# Nanobody replacements against an acidic site on a GFA family protein

The site on this GFA family protein from Rubrobacteraceae is mostly loop, rich in aspartate and glutamate, with a short strand and a little helix. Carboxylates and exposed backbone are well satisfied by water, so a binder that covers them has to offer suitable partners in return.

Target sequence: MPKDGGDSAEGGCRCGAVAFRASAEPTAVVYCHCSDCRRSNGAPVSLWAGYRSEEVQLTRAEPTVYESSPGVRRSFCGTCGSPIYFEDERLPGETYLPAGVFDDPESFEPEAHDWVSRRLRWFDVLDGLPRHEKSSILR

Starting nanobody (VHH): QVQLQESGGGLVQPGGSLRLSCAASGFPISTARTRWYRQAPGEEREFVAFIFRRTGYSNYADSVKGRFTISRDNGKNTLYLQMNSLKPEDTAVYFCVARRMYEPRSWGQGTQVTVSS

Folding the sequences together gives this model.
């Protein structure tokens, strides 16, 4: 396998029980303002790094998985609660991880805002990025 | 057609400088994540540098920090790598890479840099 030094990124949950390695650049780095992401992560917005699922390897314990709606699985550390990833059956072969659980979140550049139709009106990121009323990942 | 074409490679003495260019066609380079990679003979490709499309934040492999500078000119649709204080271990084929959101990577064909006395 070719060496892609600088493409890989590692991360994990707050307590260290769950860890992962992403072996390539993300396919997208996108903010999501939707209510499901807000409730799942407990923050006014989530920033997701998207990957092909085969590029993401769990390197320690398995996270707990919750089906938040039909075909949507969200995982989190069963010990400390940190969200780890989501997968959606409408996006086969893709895995999305919160940028905040990576060891070096500064390496991600956000590219767009999804679900601005659900954005909390007191929270706005003034970055000039493209804004989508709904999901850019479900096209 | 999305295309990347590197240029500016060549033979240079140790301590010398070169400036590589990567001309993009078929898409605005400002819409893509861009990076430089290199591959020495018999080695795997390795990361050299990246630059963010909006803020210009950039970072480098440890082996080139302080000697190489990545930059971009959106008006010319071109990514650059300024290479100073070149060493024999910098000898490699240098590739530029671009990736638009949700798209696979696009690679250039590479430009040879040879550093020898």
């Amino acid at each position: 396998m070719p060496k892609d030094g600088g493409d890989s990124a590692e991360g994990g949950c707050r307590c260290g029980a769950v860890a992962f390695r992403a072996s390539a650049e993300p396919t997208a780095v996108v903010y999501c303002h939707c209510s499901d992401c807000r409730r799942s992560n407990g923050a006014p917005v989530s920033l997701w790094a998207g990957y092909r699922s085969e590029e993401v390897q769990l390197t320690r314990a398995e996270p707990t998985v919750y089906e938040s709606s039909p075909g949507v699985r969200r995982s989190f550390c069963g010990t400390c609660g940190s969200p780890i990833y989501f997968e959606d059956e409408r996006l086969p072969g893709e895995t999305y991880l919160p940028a905040g659980v990576f060891d070096d979140p500064e390496s991600f550049e956000p590219e767009a805002h999804d679900w601005v139709s659900r954005r909390l009106r007191w929270f706005d990121v003034l970055d000039g990025l493209p804004r989508h009323e709904k999901s850019s990942i479900l096209r | 057609q999305v295309q990347l074409q590197e240029s500016g490679g060549g033979l240079v003495q140790p301590g010398g400088s070169l400036r590589l260019s990567c001309a993009a066609s078929g898409f605005p380079i400002s819409t893509a994540r861009t990076r430089w990679y290199r591959q020495a003979p018999g080695e795997e490709r390795e990361f050299v540098a990246f630059i963010f499309r909006r803020t210009g934040y950039s970072n480098y492999a440890d082996s080139v920090k302080g000697r190489f500078t990545i930059s971009r000119d959106n008006g010319k649709n071109t990514l650059y790598l300024q290479m100073n204080s070149l060493k024999p271990e910098d000898t490699a084929v240098y590739f530029c890479v671009a990736r638009r959101m949700y798209e696979p990577r696009s690679w250039g064909q590479g430009t040879q840099v040879t550093v020898s006395s």

Nothing here is measured: all structures and outcomes are computed predictions. Numbering is sequential along each chain rather than by an antibody scheme, and residues belong to the binder unless identified as the target's. Each trial modifies the working design, the best so far.

## Trial 1

The binder with R33->T/F52->W/R53->N is predicted to be a weaker hit than the starting design. In CDR1, R33 forms salt bridges with target E25 and E111 and hydrogen-bonds to nearby backbone; threonine manages only a hydrogen bond to target E25. In CDR2, W52 trades target S107 for E106, and N53 keeps the backbone bond to target E109. The lost charge pairing is a plausible cause, though the replacements are not separated.

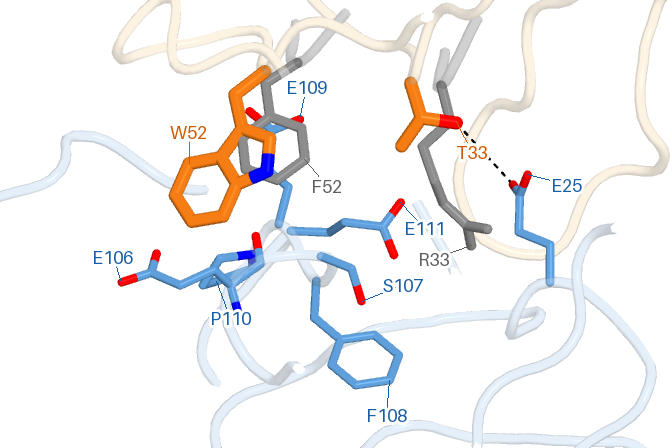
F52->W and R33->T near target E25, E109 and E111, with old side chains gray, new ones orange and target residues blue. The close-ups each come from a single predicted structure, whose polar contacts are dashed; the text goes by what most predictions agree on, which may be fewer bonds.

## Trial 2

The F50->I mutant looks like an improvement in the model. F50, in CDR2, has no steady target contact, and isoleucine only grazes target M1 and G5. Nearby, R35 gains a hydrogen bond to the backbone of target G5, while F47 and F52 shift their packing toward target D4 and M1. The smaller side chain may let the target's N-terminal loop settle better. I50 is carried forward.

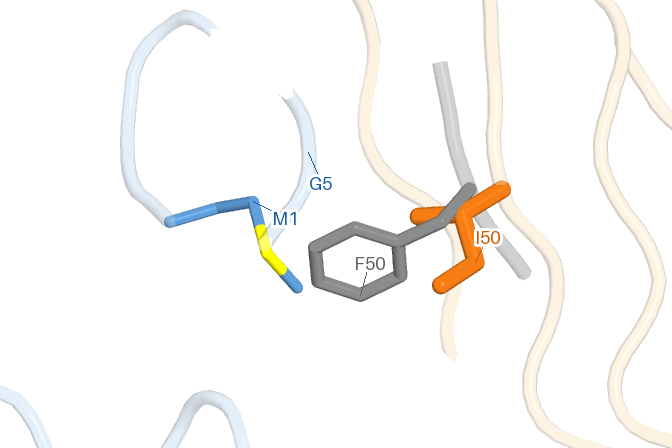
F50->I with target M1 and G5.

## Trial 3

As for R99->H, the binder ends up with much worse predicted binding. R99, in CDR3, forms a salt bridge with target E25 and packs against target T27. Histidine still hydrogen-bonds to the glutamate but loses both of those interactions. A short, mostly neutral ring probably suits this acidic spot less than a long cation.

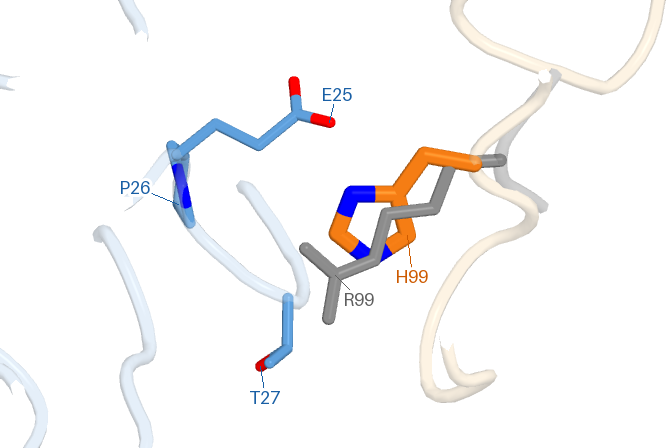
R99->H with target E25, P26 and T27.

## Trial 4

With R53->P/R54->H/Y102->F, predicted binding is essentially unchanged. Proline has no backbone NH and loses the bond to target E109, but H54 keeps its own and T55 gains hydrogen bonds there, perhaps compensating. In CDR3, F102 preserves the tyrosine's packing and its backbone pairing with target T27, giving up the hydrogen bond to target S136. The working design stays.

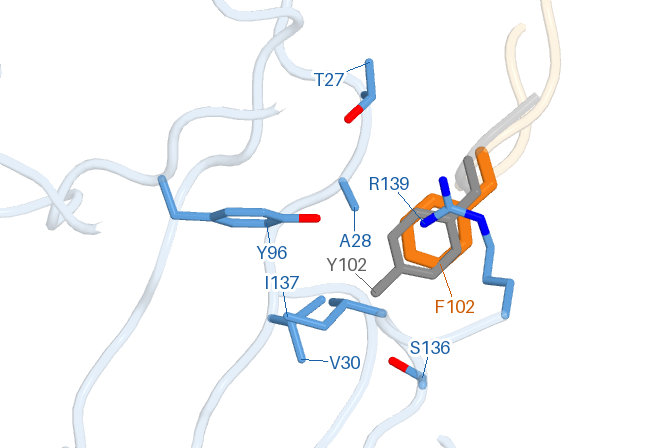
Y102->F with target T27, A28, S136, I137 and R139.

## Trial 5

The R33->G mutant should bind less avidly than the working design, according to the model. Removing the side chain removes its salt bridges to target E25 and E111. R99 picks up target E111 and R53 pairs with target E109, which may cushion the loss. This isolates position 33 and supports the reading of trial 1.

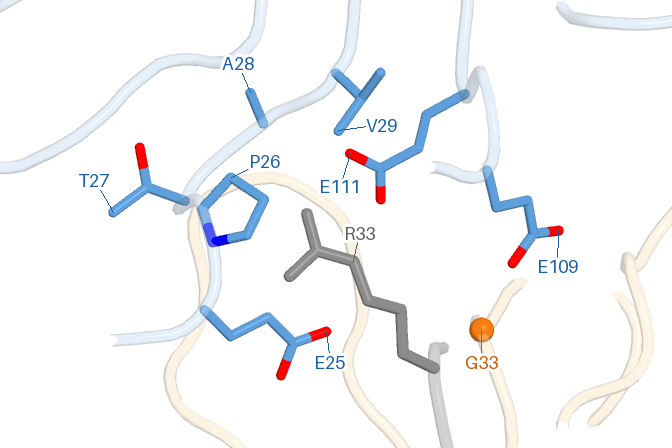
R33->G with target E25, P26, E109 and E111.

## Trial 6

With R35->Y/R53->E/R54->T, predicted affinity falls sharply. The model cannot place the binder reliably, so the new contacts are unknown. The set removes the salt bridge from R35, in CDR1, to target E25 and puts a carboxylate near target E109. Either could be costly on an acidic surface.

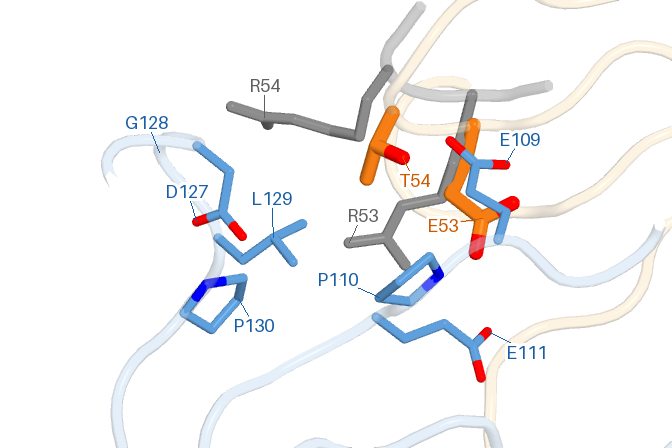
R53->E and R54->T, laid onto the earlier design's pose, with target E109, P110, E111 and L129.

## Trial 7

The binder with R33->Y/R99->M/Y102->W is a far weaker predicted hit, with no dependable binding geometry. R33 and R99 both pair with target E25, and both replacements are uncharged. That seems a likely cause, although the larger ring at 102 cannot be assessed from this trial.

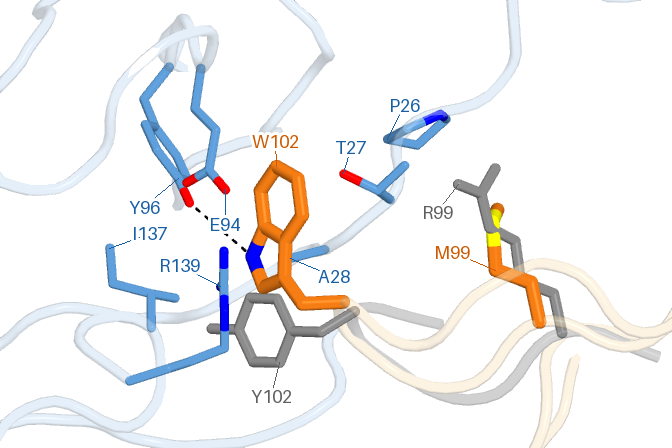
Y102->W and R99->M with target T27, A28, Y96, I137 and R139.

## Trial 8

The R33->F/F52->L/R53->L mutant looks like a large step backward in the prediction, and its placement is uncertain. Hydrophobic groups replace arginines beside target E25, E109 and E111, while leucine replaces the ring lying against target F108 and E109. Covering carboxylates without polar partners may contribute.

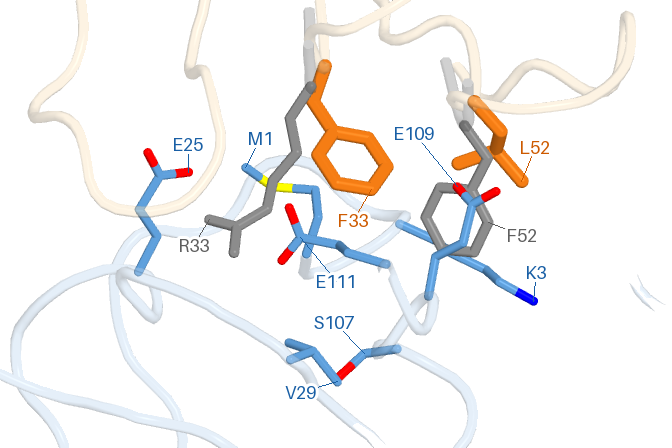
R33->F and F52->L with target M1, E25, E109 and E111.

## Trial 9

As for R35->S/Y102->Q/R105->N, computed binding is much worse, and no trustworthy complex emerges. R35 pairs with target E25, and R105, in CDR3, bridges target D7 and E25. Short neutral side chains cannot form these salt bridges, and glutamine lacks the aromatic face of Y102. The individual costs are unresolved.

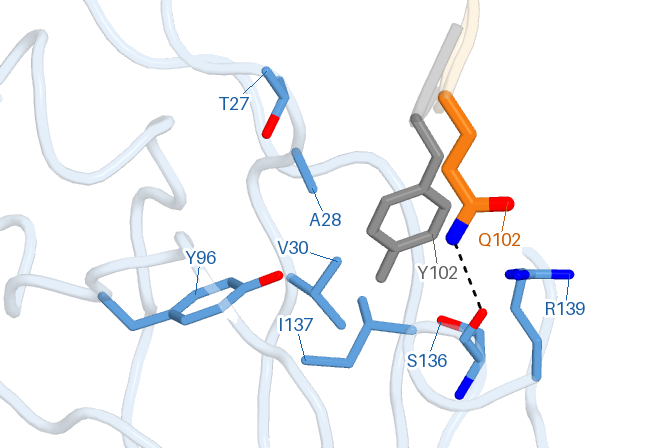
Y102->Q with target T27, A28, S136, I137 and R139.

## Trial 10

With R54->M/Y57->R/M101->I, predicted binding improves. M54 keeps the backbone bond to target E109 and packs on target E109 and P110 instead of L129. Its neighbors R53 and T55 gain hydrogen bonds to target P110 and E109, respectively. R57, also in CDR2, trades the tyrosine's contact with target M1 for a salt bridge to target D104. In CDR3, I101 retains target A28 and E111 but loses V30 and A112.

A better-seated CDR2 could explain the gain, but no single replacement can be credited. All three are carried forward.

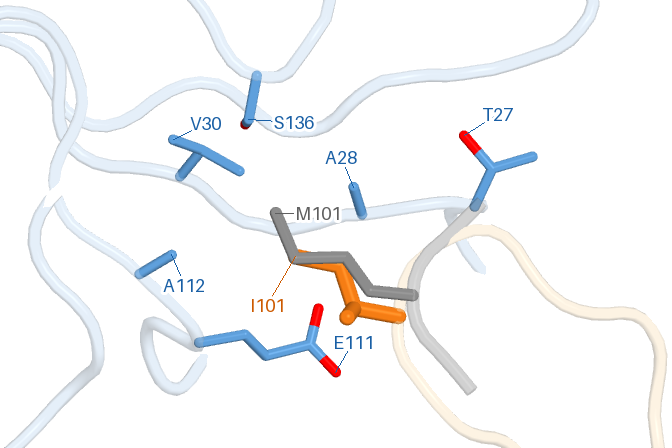
M101->I with target A28, V30, E111 and A112.

## Trial 11

The R99->I/Y102->Q/R105->H mutant is expected to bind far less avidly than the working design. The model finds no convincing arrangement. As in trial 9, the set removes the ring at 102 along with cations facing target D7 and E25, so either loss may be responsible.

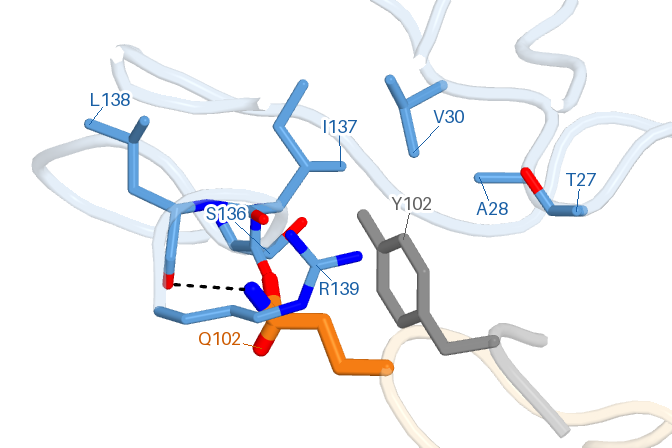
Y102->Q with target T27, A28, S136, I137 and R139.

## Trial 12

With Y102->W, predicted affinity stays about level. Tryptophan keeps the backbone pairing with target T27 and the packing on target A28, I137 and R139, exchanging target S136 for Y96. Together with trial 4, this suggests that the hydroxyl is dispensable, and it points toward the arginine losses in trial 7. Y102 stays.

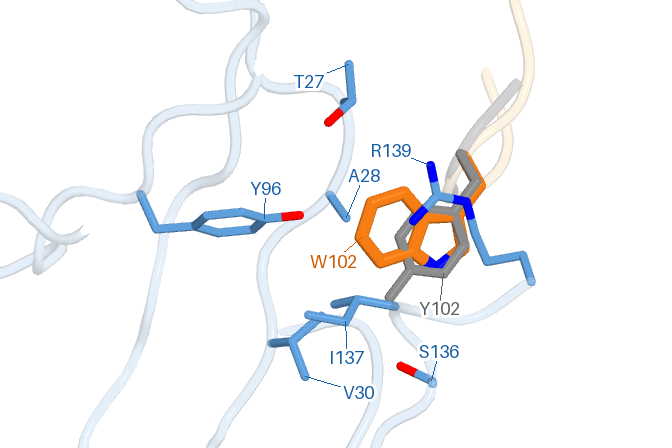
Y102->W with target T27, A28, Y96, S136, I137 and R139.

## Trial 13

The binder with R35->Y is predicted to be a far weaker hit. Arginine links the backbone of target G5 to the carboxylate of target E25, whereas tyrosine only brushes the latter. A rigid, neutral ring apparently cannot do this job, and this replacement alone might account for trial 6.

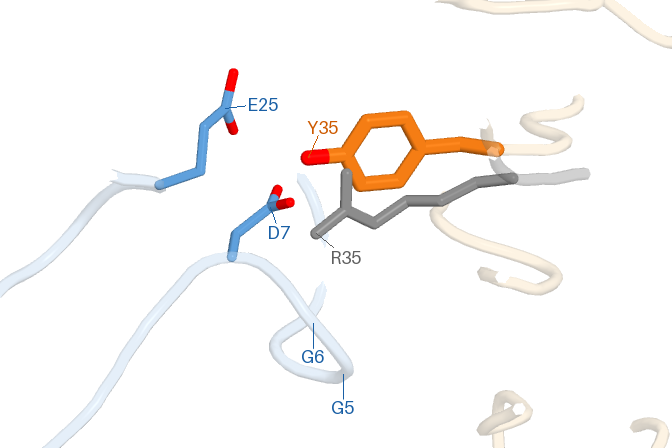
R35->Y with target G5, G6, D7 and E25.

## Trial 14

The R99->K mutant looks like an improvement in the model. Lysine still packs on target E25, but a hydrogen bond to the backbone of target T27 replaces the salt bridge. That salt bridge is therefore not required here. Given the histidine result, the position seems to favor a long, flexible cation, and lysine's smaller head may fit better. K99 is carried forward.

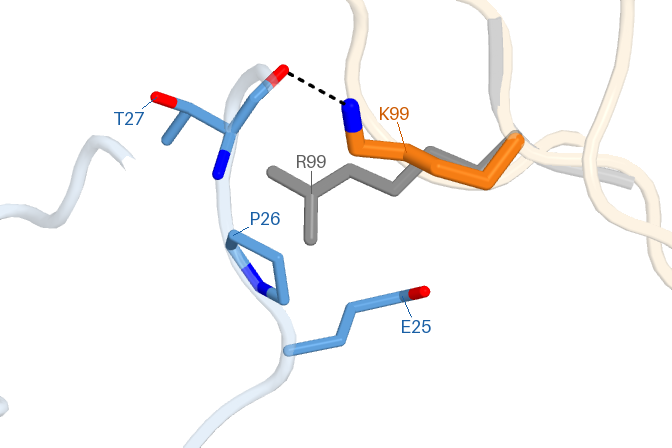
R99->K with target E25, P26 and T27.

## Trial 15

As for R53->I, the binder ends up with much worse computed binding. The backbone bond to target E109 survives, but the hydrogen bond to the backbone of target P110 goes, and R33 loses its packing on target P26. These changes do not fully explain so large a drop. Proline is tolerated here in trial 4, with different neighbors, so the requirement may depend on the rest of the loop.

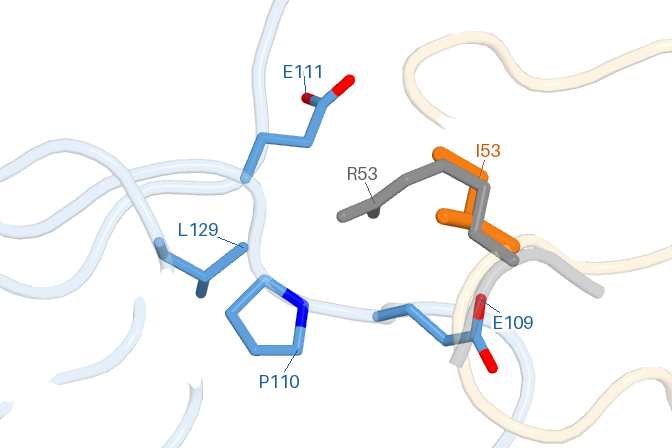
R53->I with target E109, P110, E111 and L129.

## Trial 16

With R35->D, predicted binding deteriorates severely. Aspartate makes no lasting target contact and probably repels target D7 and E25. The disruption spreads: R33 loses its salt bridge to target E111, and framework Y37 its hydrogen bond to target D7.

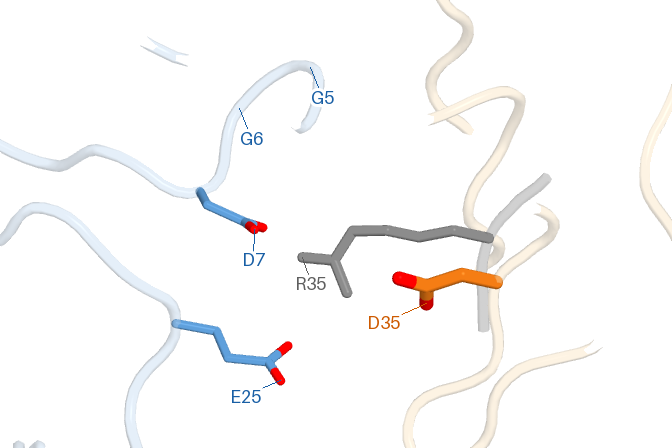
R35->D with target G5, G6, D7 and E25.

## The resulting design

The best design comes from trial 14 and carries F50->I/R54->M/Y57->R/R99->K/M101->I. It is predicted to bind far better than the start, with a confidently modelled interface.

Final sequence: QVQLQESGGGLVQPGGSLRLSCAASGFPISTARTRWYRQAPGEEREFVAIIFRMTGRSNYADSVKGRFTISRDNGKNTLYLQMNSLKPEDTAVYFCVAKRIYEPRSWGQGTQVTVSS

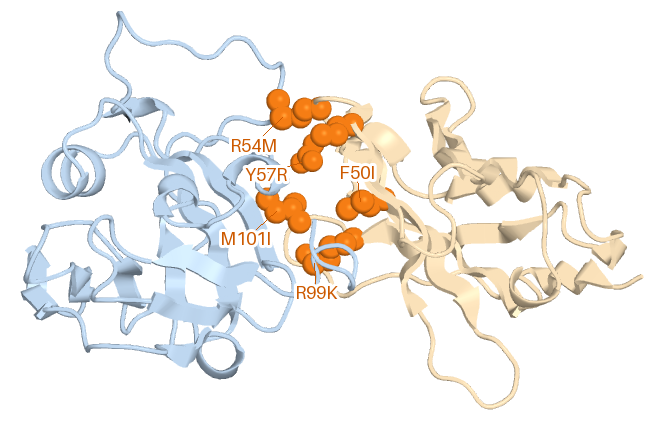
The whole final complex, with the target pale blue, the binder pale orange and side chains that differ from the start as orange spheres.

## What this target wants

The predictions favor long cations around target E25. R35 links it to the target's N-terminal loop, R33 bridges it to target E111, and K99 lies against it while bonding to the backbone of target T27. R105 also pairs with target D7 and E25, though it is never tested alone.

Around this charged center, the model favors CDR2 backbone hydrogen bonds from positions 53 to 55 to target E109, with arginine at 53 in the final loop. Isoleucine is preferred to phenylalanine at 50, and an aromatic ring suits 102, against target A28, I137 and R139. M54, R57 and I101 are supported only as a set, and the R57 salt bridge does not persist in the final model.

The predictions argue against tyrosine or aspartate at 35, histidine at 99, isoleucine at 53 and removing the side chain at 33. Every set that strips two cations from around target E25 also fares much worse in the model.